Student: The target is a Nudix hydrolase domain-containing protein, with this sequence: MTMLYKKKVHAYITREKEGVMQLLVFKHRDIREAGIQVPGGTVYEGETLEAAILREVQEESGLRHFCIERFLSDYIIYMKEKKEYQKRHFFHISLLTDVKDTWEHIVSAGEEDKGLVFCYEWIDINKCPELAGKQGEFLHLLEDVYVK

The starting binder is a nanobody: QVQLVETGGGLVQPGGSLRLSCTASGFIFSKFDMNWVRQAPGKGLEWLSGITDLGIYTYYADSVKGRFTISRDNAKNTLYLQMNSLQPDDTAVYFCAKTKYDGPPSPDIDDLDIWGQGTQVTVSS

Modelled complex:
Amino acid sequence: MTMLYKKKVHAYITREKEGVMQLLVFKHRDIREAGIQVPGGTVYEGETLEAAILREVQEESGLRHFCIERFLSDYIIYMKEKKEYQKRHFFHISLLTDVKDTWEHIVSAGEEDKGLVFCYEWIDINKCPELAGKQGEFLHLLEDVYVK
Amino acid sequence: QVQLVETGGGLVQPGGSLRLSCTASGFIFSKFDMNWVRQAPGKGLEWLSGITDLGIYTYYADSVKGRFTISRDNAKNTLYLQMNSLQPDDTAVYFCAKTKYDGPPSPDIDDLDIWGQGTQVTVSS
């Protein structure tokens, strides 16, 4: 039996500032229990994983000038509340222009997330707290970016 | 040689119209949000309007909404401000300015890193 999955993408967006490699994370302004997250979302029917991650980063963060460095890895997780399996694909993303240290973004698209406010900040990747929903699973694959 | 140069200012009667232009050089114009800001005599800087890098979204201060229209032509590296229904309190030096950071648009003057030298607009009988 072929297992049916909802396809998800997630972005590890990094920068180097003053010798420190940093990861972009967000919190919901109004939903504290959602925890610390990275940008991501559902892959639409007919959409490639790469197109989905580029779209999701823009929709959820407002960033427009970035590129995919590489695909990192994926895993399958059972979402008990939704009674579904998800296959989550993680990408390393780099920036093409300067980005603020913090900002708020009102999500303008997506059926579930529209109108939510995401509060962005950078964290030292070596001091990253536990991310919500196992979103930190592949941070260790960034060692060849930030190990010097 | 990063530069913004405003043109199109001048003297206009109340109720009149003017179109300002701002020509950019020395950076990739289409990668950045652009803004118009003014400074009336004896007053501070007032952010007026912004437009996203590709021109899809525009934003206005309440003081000019409905009267001013921002636009851009990325092929000509040029930003525009169409000003209608001008009144004496619109008298100011008008500047174009580049947003420094990628991200959601913000009417924050502290986020503007490259400024033109300004063009004078005078609204008088």

Where do they meet?

Tutor: Mostly on target loops, Gly62 to His65 and Leu96 to Lys100, along with helical Ser61 and the strand from Trp103 to His105. Numbering runs sequentially along each chain, not by an antibody scheme. Every structure and effect here comes from computational prediction rather than measurement.

Student: Binder Asp33 in CDR1 and Asp53 in CDR2 form salt bridges with target Arg64, and Asp53 hydrogen-bonds to target His65. In CDR3, Asp111 pairs with target Lys100. True or false: D33Y/D53N/D111W weakens predicted binding.

Tutor: True, greatly, and no reliable binding mode emerges. Removing three acids that face positive charges is the likely cause, though their effects can't be separated.

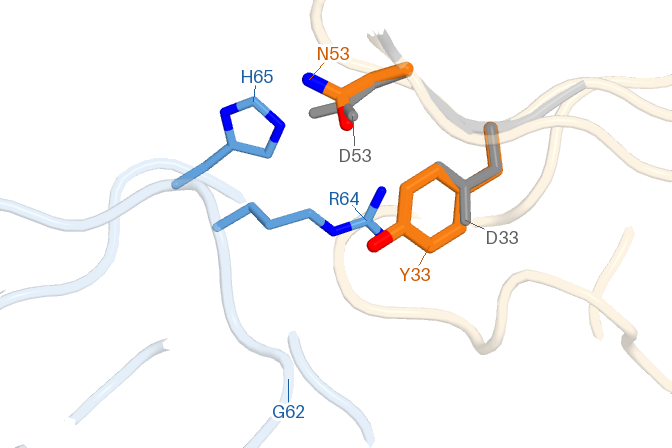
D53N and D33Y overlaid on the earlier pose near target Gly62, Arg64 and His65, with old side chains gray, new ones orange and target residues blue. In every panel, a dashed line is a polar contact in that particular model; the text counts only contacts that most of the models share.

Student: In CDR3, Tyr101 rests against target Asp98, Val99 and Lys100, the partner of binder Asp111. In your opinion, does Y101E/D111W push predicted affinity up or down?

Tutor: Far down, leaving the binder's placement uncertain. The edits probably sacrifice both aromatic packing and a salt bridge, and glutamate may repel target Asp98.

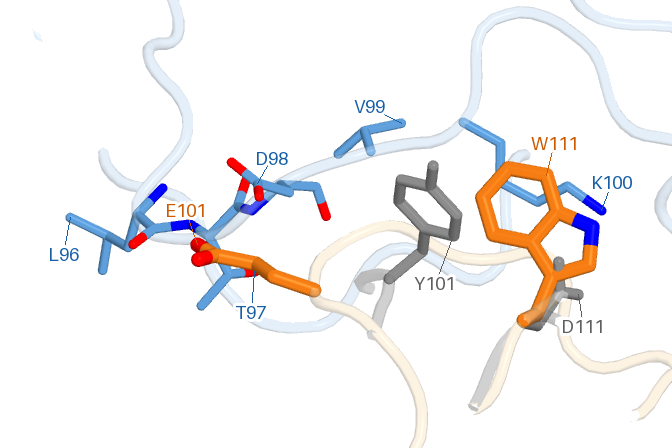
Y101E/D111W overlaid on the earlier pose beside target Leu96 to Lys100.

Student: Binder Ser30 in CDR1 grazes target His65, and the binder's own Lys100 in CDR3 grazes target Asp98. How does modelled binding shift, if at all, with S30T/K100Q?

Tutor: Upward, so this mutant becomes the parent sequence. Both new residues remain just as marginal, so the contacts don't explain the gain.

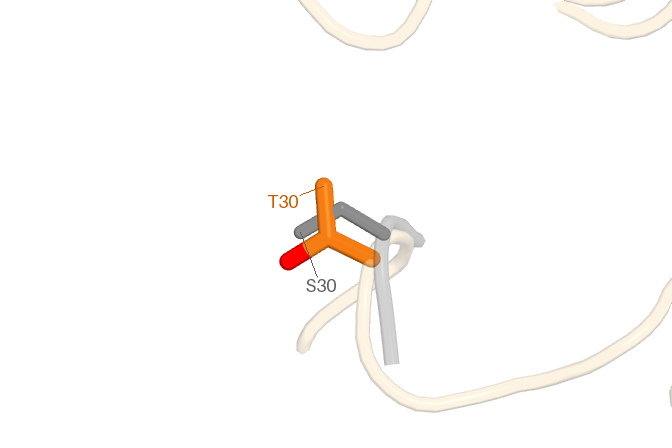
S30T, with no target residue near enough to draw.

Student: In CDR1, Lys31 lies against target His65 and Thr97, and its backbone hydrogen-bonds to that histidine. What does K31M do to predicted affinity?

Tutor: It raises it, and the edit joins the parent sequence. Met31 keeps those contacts and reaches target Leu96, while binder Gln100 gains a hydrogen bond to target Asp98. A flexible, nonpolar side chain probably suits the leucine better than a charged one.

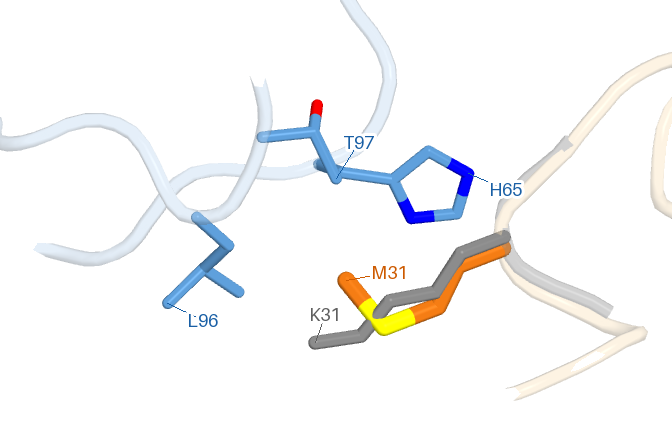
K31M beside target His65, Leu96 and Thr97.

Student: In CDR2, Thr52 brushes target Arg64, Asp53 engages target Arg64 and His65, and Ile56 has no lasting contact. Say whether T52F/D53S/I56G raises computed binding.

Tutor: It doesn't; the prediction is about flat, and the parent sequence stays. Phe52 leans on target Arg64, while Ser53 bonds to target His65 but loses the salt bridge. Binder Gln100 also loses its hydrogen bond. Gains and losses may cancel.

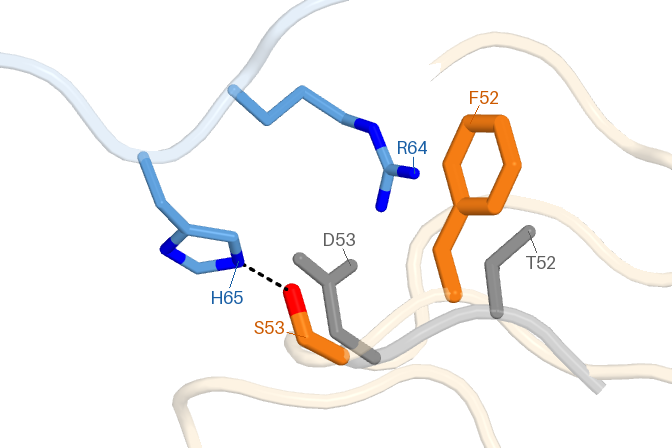
D53S and T52F beside target Arg64 and His65.

Student: Take binder Asp53 alone, with its bridge to target Arg64. True or false: D53S makes a weaker predicted binder.

Tutor: True. Serine keeps the bond to target His65 but gives up packing and charge pairing with Arg64, and binder Gln100's bond goes again. This suggests that T52F/I56G compensates for a real cost in the previous mutant.

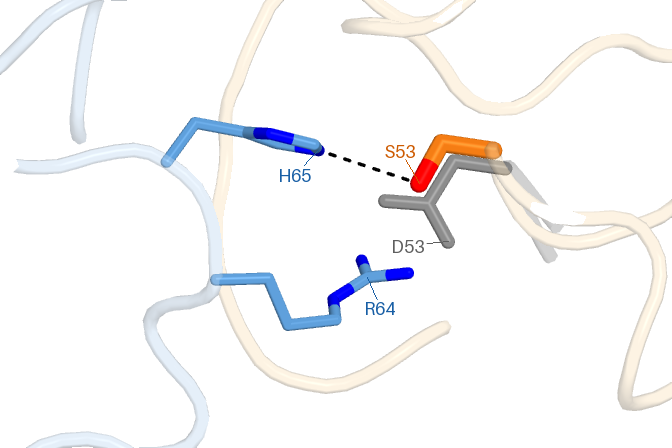
D53S beside target Arg64 and His65.

Student: In CDR3, Asp102 nestles against target Leu63, Arg64 and His65. It hydrogen-bonds to the backbone of the last two, forms a salt bridge with Arg64, and pairs backbone to backbone with target Asp98. Binder Gly103's backbone also bonds to Arg64. Would you expect D102S/G103T to move affinity up or down?

Tutor: Sharply down in the prediction, with no trustworthy docking. Serine probably can't sustain that network, and threonine may crowd the loop.

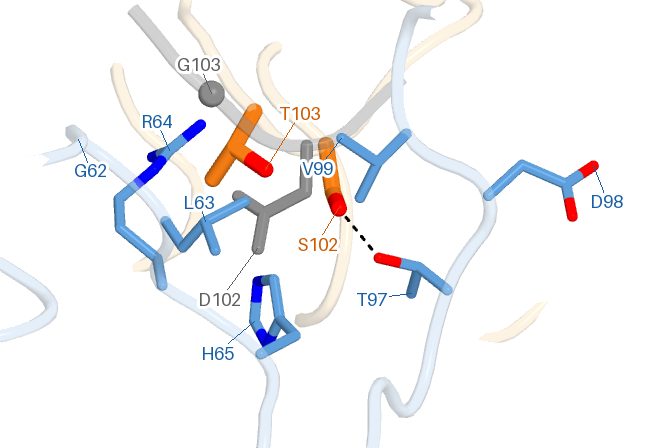
D102S/G103T amid target Gly62 to His65 and Thr97 to Val99.

Student: Phe32 in CDR1 sits against target Thr97. Could you tell me how predicted binding shifts with F32N?

Tutor: It shifts downward. Asn32 makes no consistent contact, and binder Gln100's hydrogen bond disappears. The smaller, polar side chain seems unable to fill the ring's place.

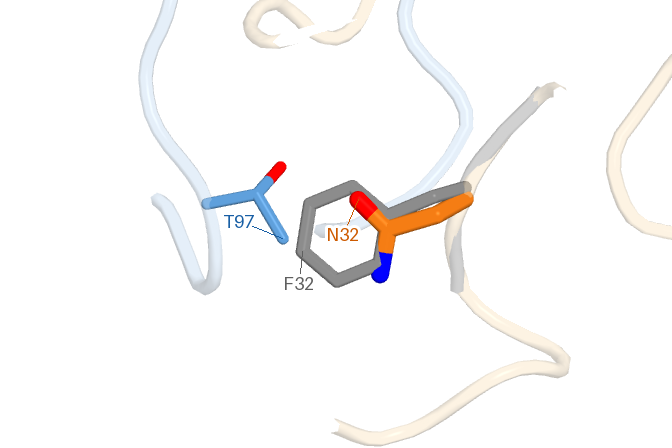
F32N near target Thr97.

Student: Binder Tyr101 covers target Asp98, Val99 and Lys100. What does Y101K do to computed affinity?

Tutor: It lowers it greatly. Lysine touches the same residues, but binder Asp111 loses its bridge to target Lys100. The added positive charge may disturb that pair, and a thin chain probably packs less well than a ring.

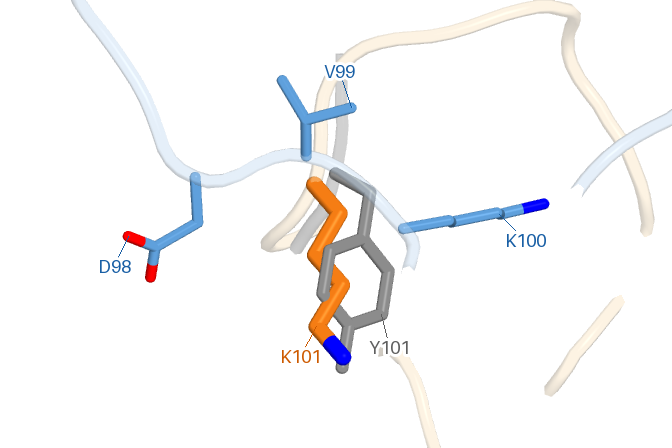
Y101K beside target Asp98, Val99 and Lys100.

Student: Return to binder Asp102, which holds the target backbone at Arg64 and His65. Say whether D102T raises predicted binding.

Tutor: It doesn't; it lowers it severely, and the complex has no dependable arrangement. With binder Gly103 untouched, this isolates the aspartate. Neutral, branched threonine probably can't reproduce the carboxylate's hydrogen bonds.

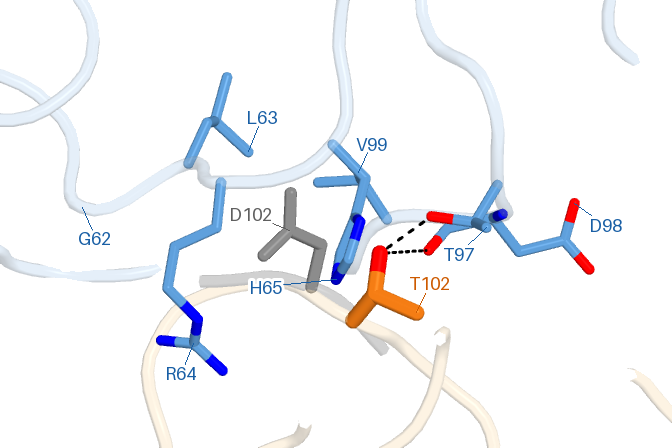
D102T amid target Gly62 to His65 and Thr97 to Val99.

Student: Binder Ile56 has no regular partner on the target. True or false: I56Y weakens modelled binding.

Tutor: False; it barely shifts, and the edit isn't kept. Tyrosine finds no partner either, so this position probably lies outside the interface.

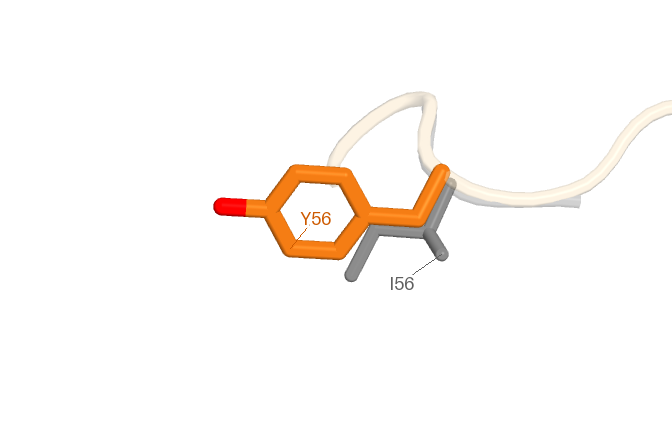
I56Y, with no target residue near enough to draw.

Student: Binder Thr30 skims target His65, binder Met31 touches target His65, Leu96 and Thr97, and binder Gln100 bonds to target Asp98. What's your view: does T30S/M31F/Q100K push predicted affinity up or down?

Tutor: Down. Phe31 retains the other contacts but misses target Leu96, the restored lysine lacks glutamine's hydrogen bond, and Ser30 stays peripheral. The rigid ring may fit poorly, though the two reversions could share the blame.

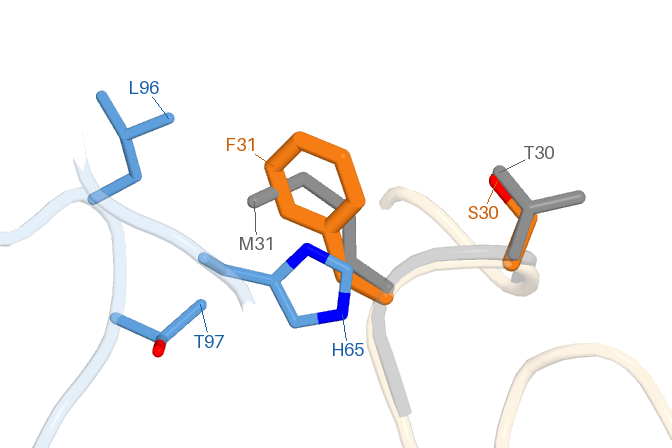
M31F and T30S with target His65, Leu96 and Thr97.

Student: Suppose only binder Met31 changes, the residue reaching target Leu96. How does computed binding shift, if at all, with M31I?

Tutor: Downward. Isoleucine keeps target His65 and Thr97 but also misses Leu96. Being nonpolar seems insufficient; methionine's unbranched reach probably matters.

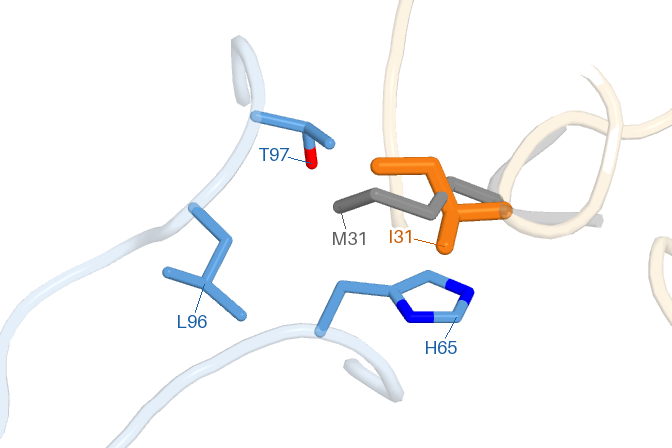
M31I beside target His65, Leu96 and Thr97.

Student: Binder Thr30 only just meets target His65, while binder Phe32 rests on target Thr97. What does T30S/F32H do to expected affinity?

Tutor: It lowers it. Both positions keep their contacts, although binder Gln100's bond is lost. Histidine may offer a poorer packing surface than phenylalanine, but neither edit is isolated here.

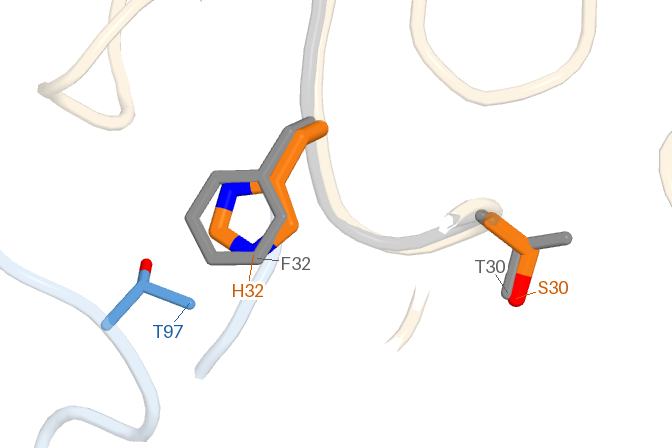
F32H and T30S with target Thr97.

Student: Binder Thr52 lightly touches target Arg64, while binder Ile56 and CDR3's Pro107 have no stable contact. Say whether T52F/I56G/P107R raises predicted binding.

Tutor: It does, and this mutant becomes the parent sequence. Phe52 presses against target Arg64, and binder Asp53 adds packing with target His65. Gly56 and Arg107 find no steady partner. The gain comes despite losing binder Gln100's hydrogen bond and binder Asp102's salt bridge. An aromatic ring against arginine is a plausible reason, but no single edit can take the credit.

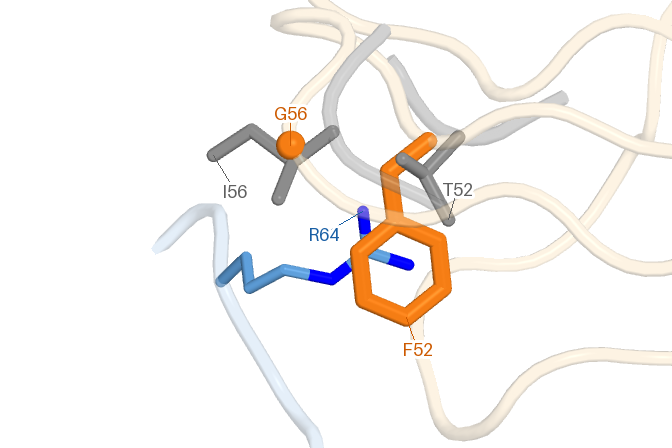
T52F and I56G with target Arg64.

Student: Binder Met31 and Phe32 together cover target His65, Leu96 and Thr97, and binder Gly103's backbone bonds to target Arg64. True or false: M31Q/F32Q/G103T weakens predicted binding.

Tutor: True, by a wide margin, and no convincing pose remains. Polar glutamines may spoil the packing, and threonine may distort CDR3; their shares are unknown.

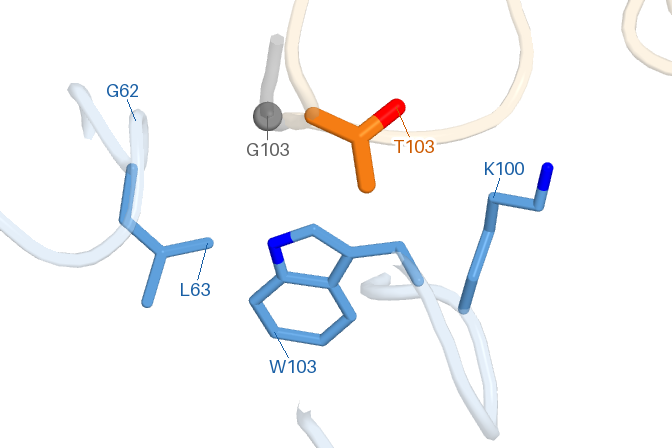
G103T near target Gly62, Leu63, Lys100 and Trp103.

Student: Which design comes out best overall?

Tutor: The one carrying S30T/K31M/T52F/I56G/K100Q/P107R, predicted to bind far better than the start, with a confidently modelled interface: QVQLVETGGGLVQPGGSLRLSCTASGFIFTMFDMNWVRQAPGKGLEWLSGIFDLGGYTYYADSVKGRFTISRDNAKNTLYLQMNSLQPDDTAVYFCAKTQYDGPPSRDIDDLDIWGQGTQVTVSS

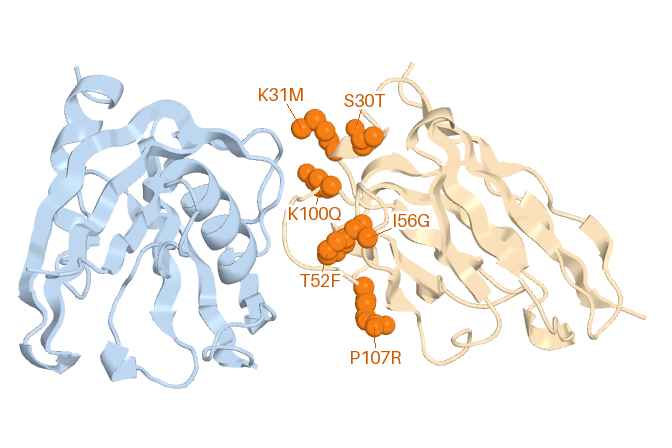
The final complex, with the target pale blue, the binder pale orange and side chains that differ from the start as orange spheres.

Student: What does this target want from a binder?

Tutor: The predictions favor aspartate at binder position 102, apparently more for its hydrogen bonds to the target backbone than for its salt bridge. They favor keeping binder Asp33 and Asp53 against target Arg64, and binder Asp111 against target Lys100, though of these three only Asp53 is changed alone.

For packing, they favor long, flexible Met31 reaching target Leu96, Phe32 on target Thr97, Tyr101 across target Asp98 to Lys100, and probably Phe52 on target Arg64. Binder Gly103 supplies a backbone bond, and binder Pro104, never edited, meets target Gly62, Trp103 and His105. Binder position 56 appears tolerant.

They disfavor neutralizing the interface acids, putting a charge at binder position 101, or using polar residues at 32. Isoleucine at 31 also fares worse, as do phenylalanine at 31 and threonine at 103, although those last two appear only alongside other edits.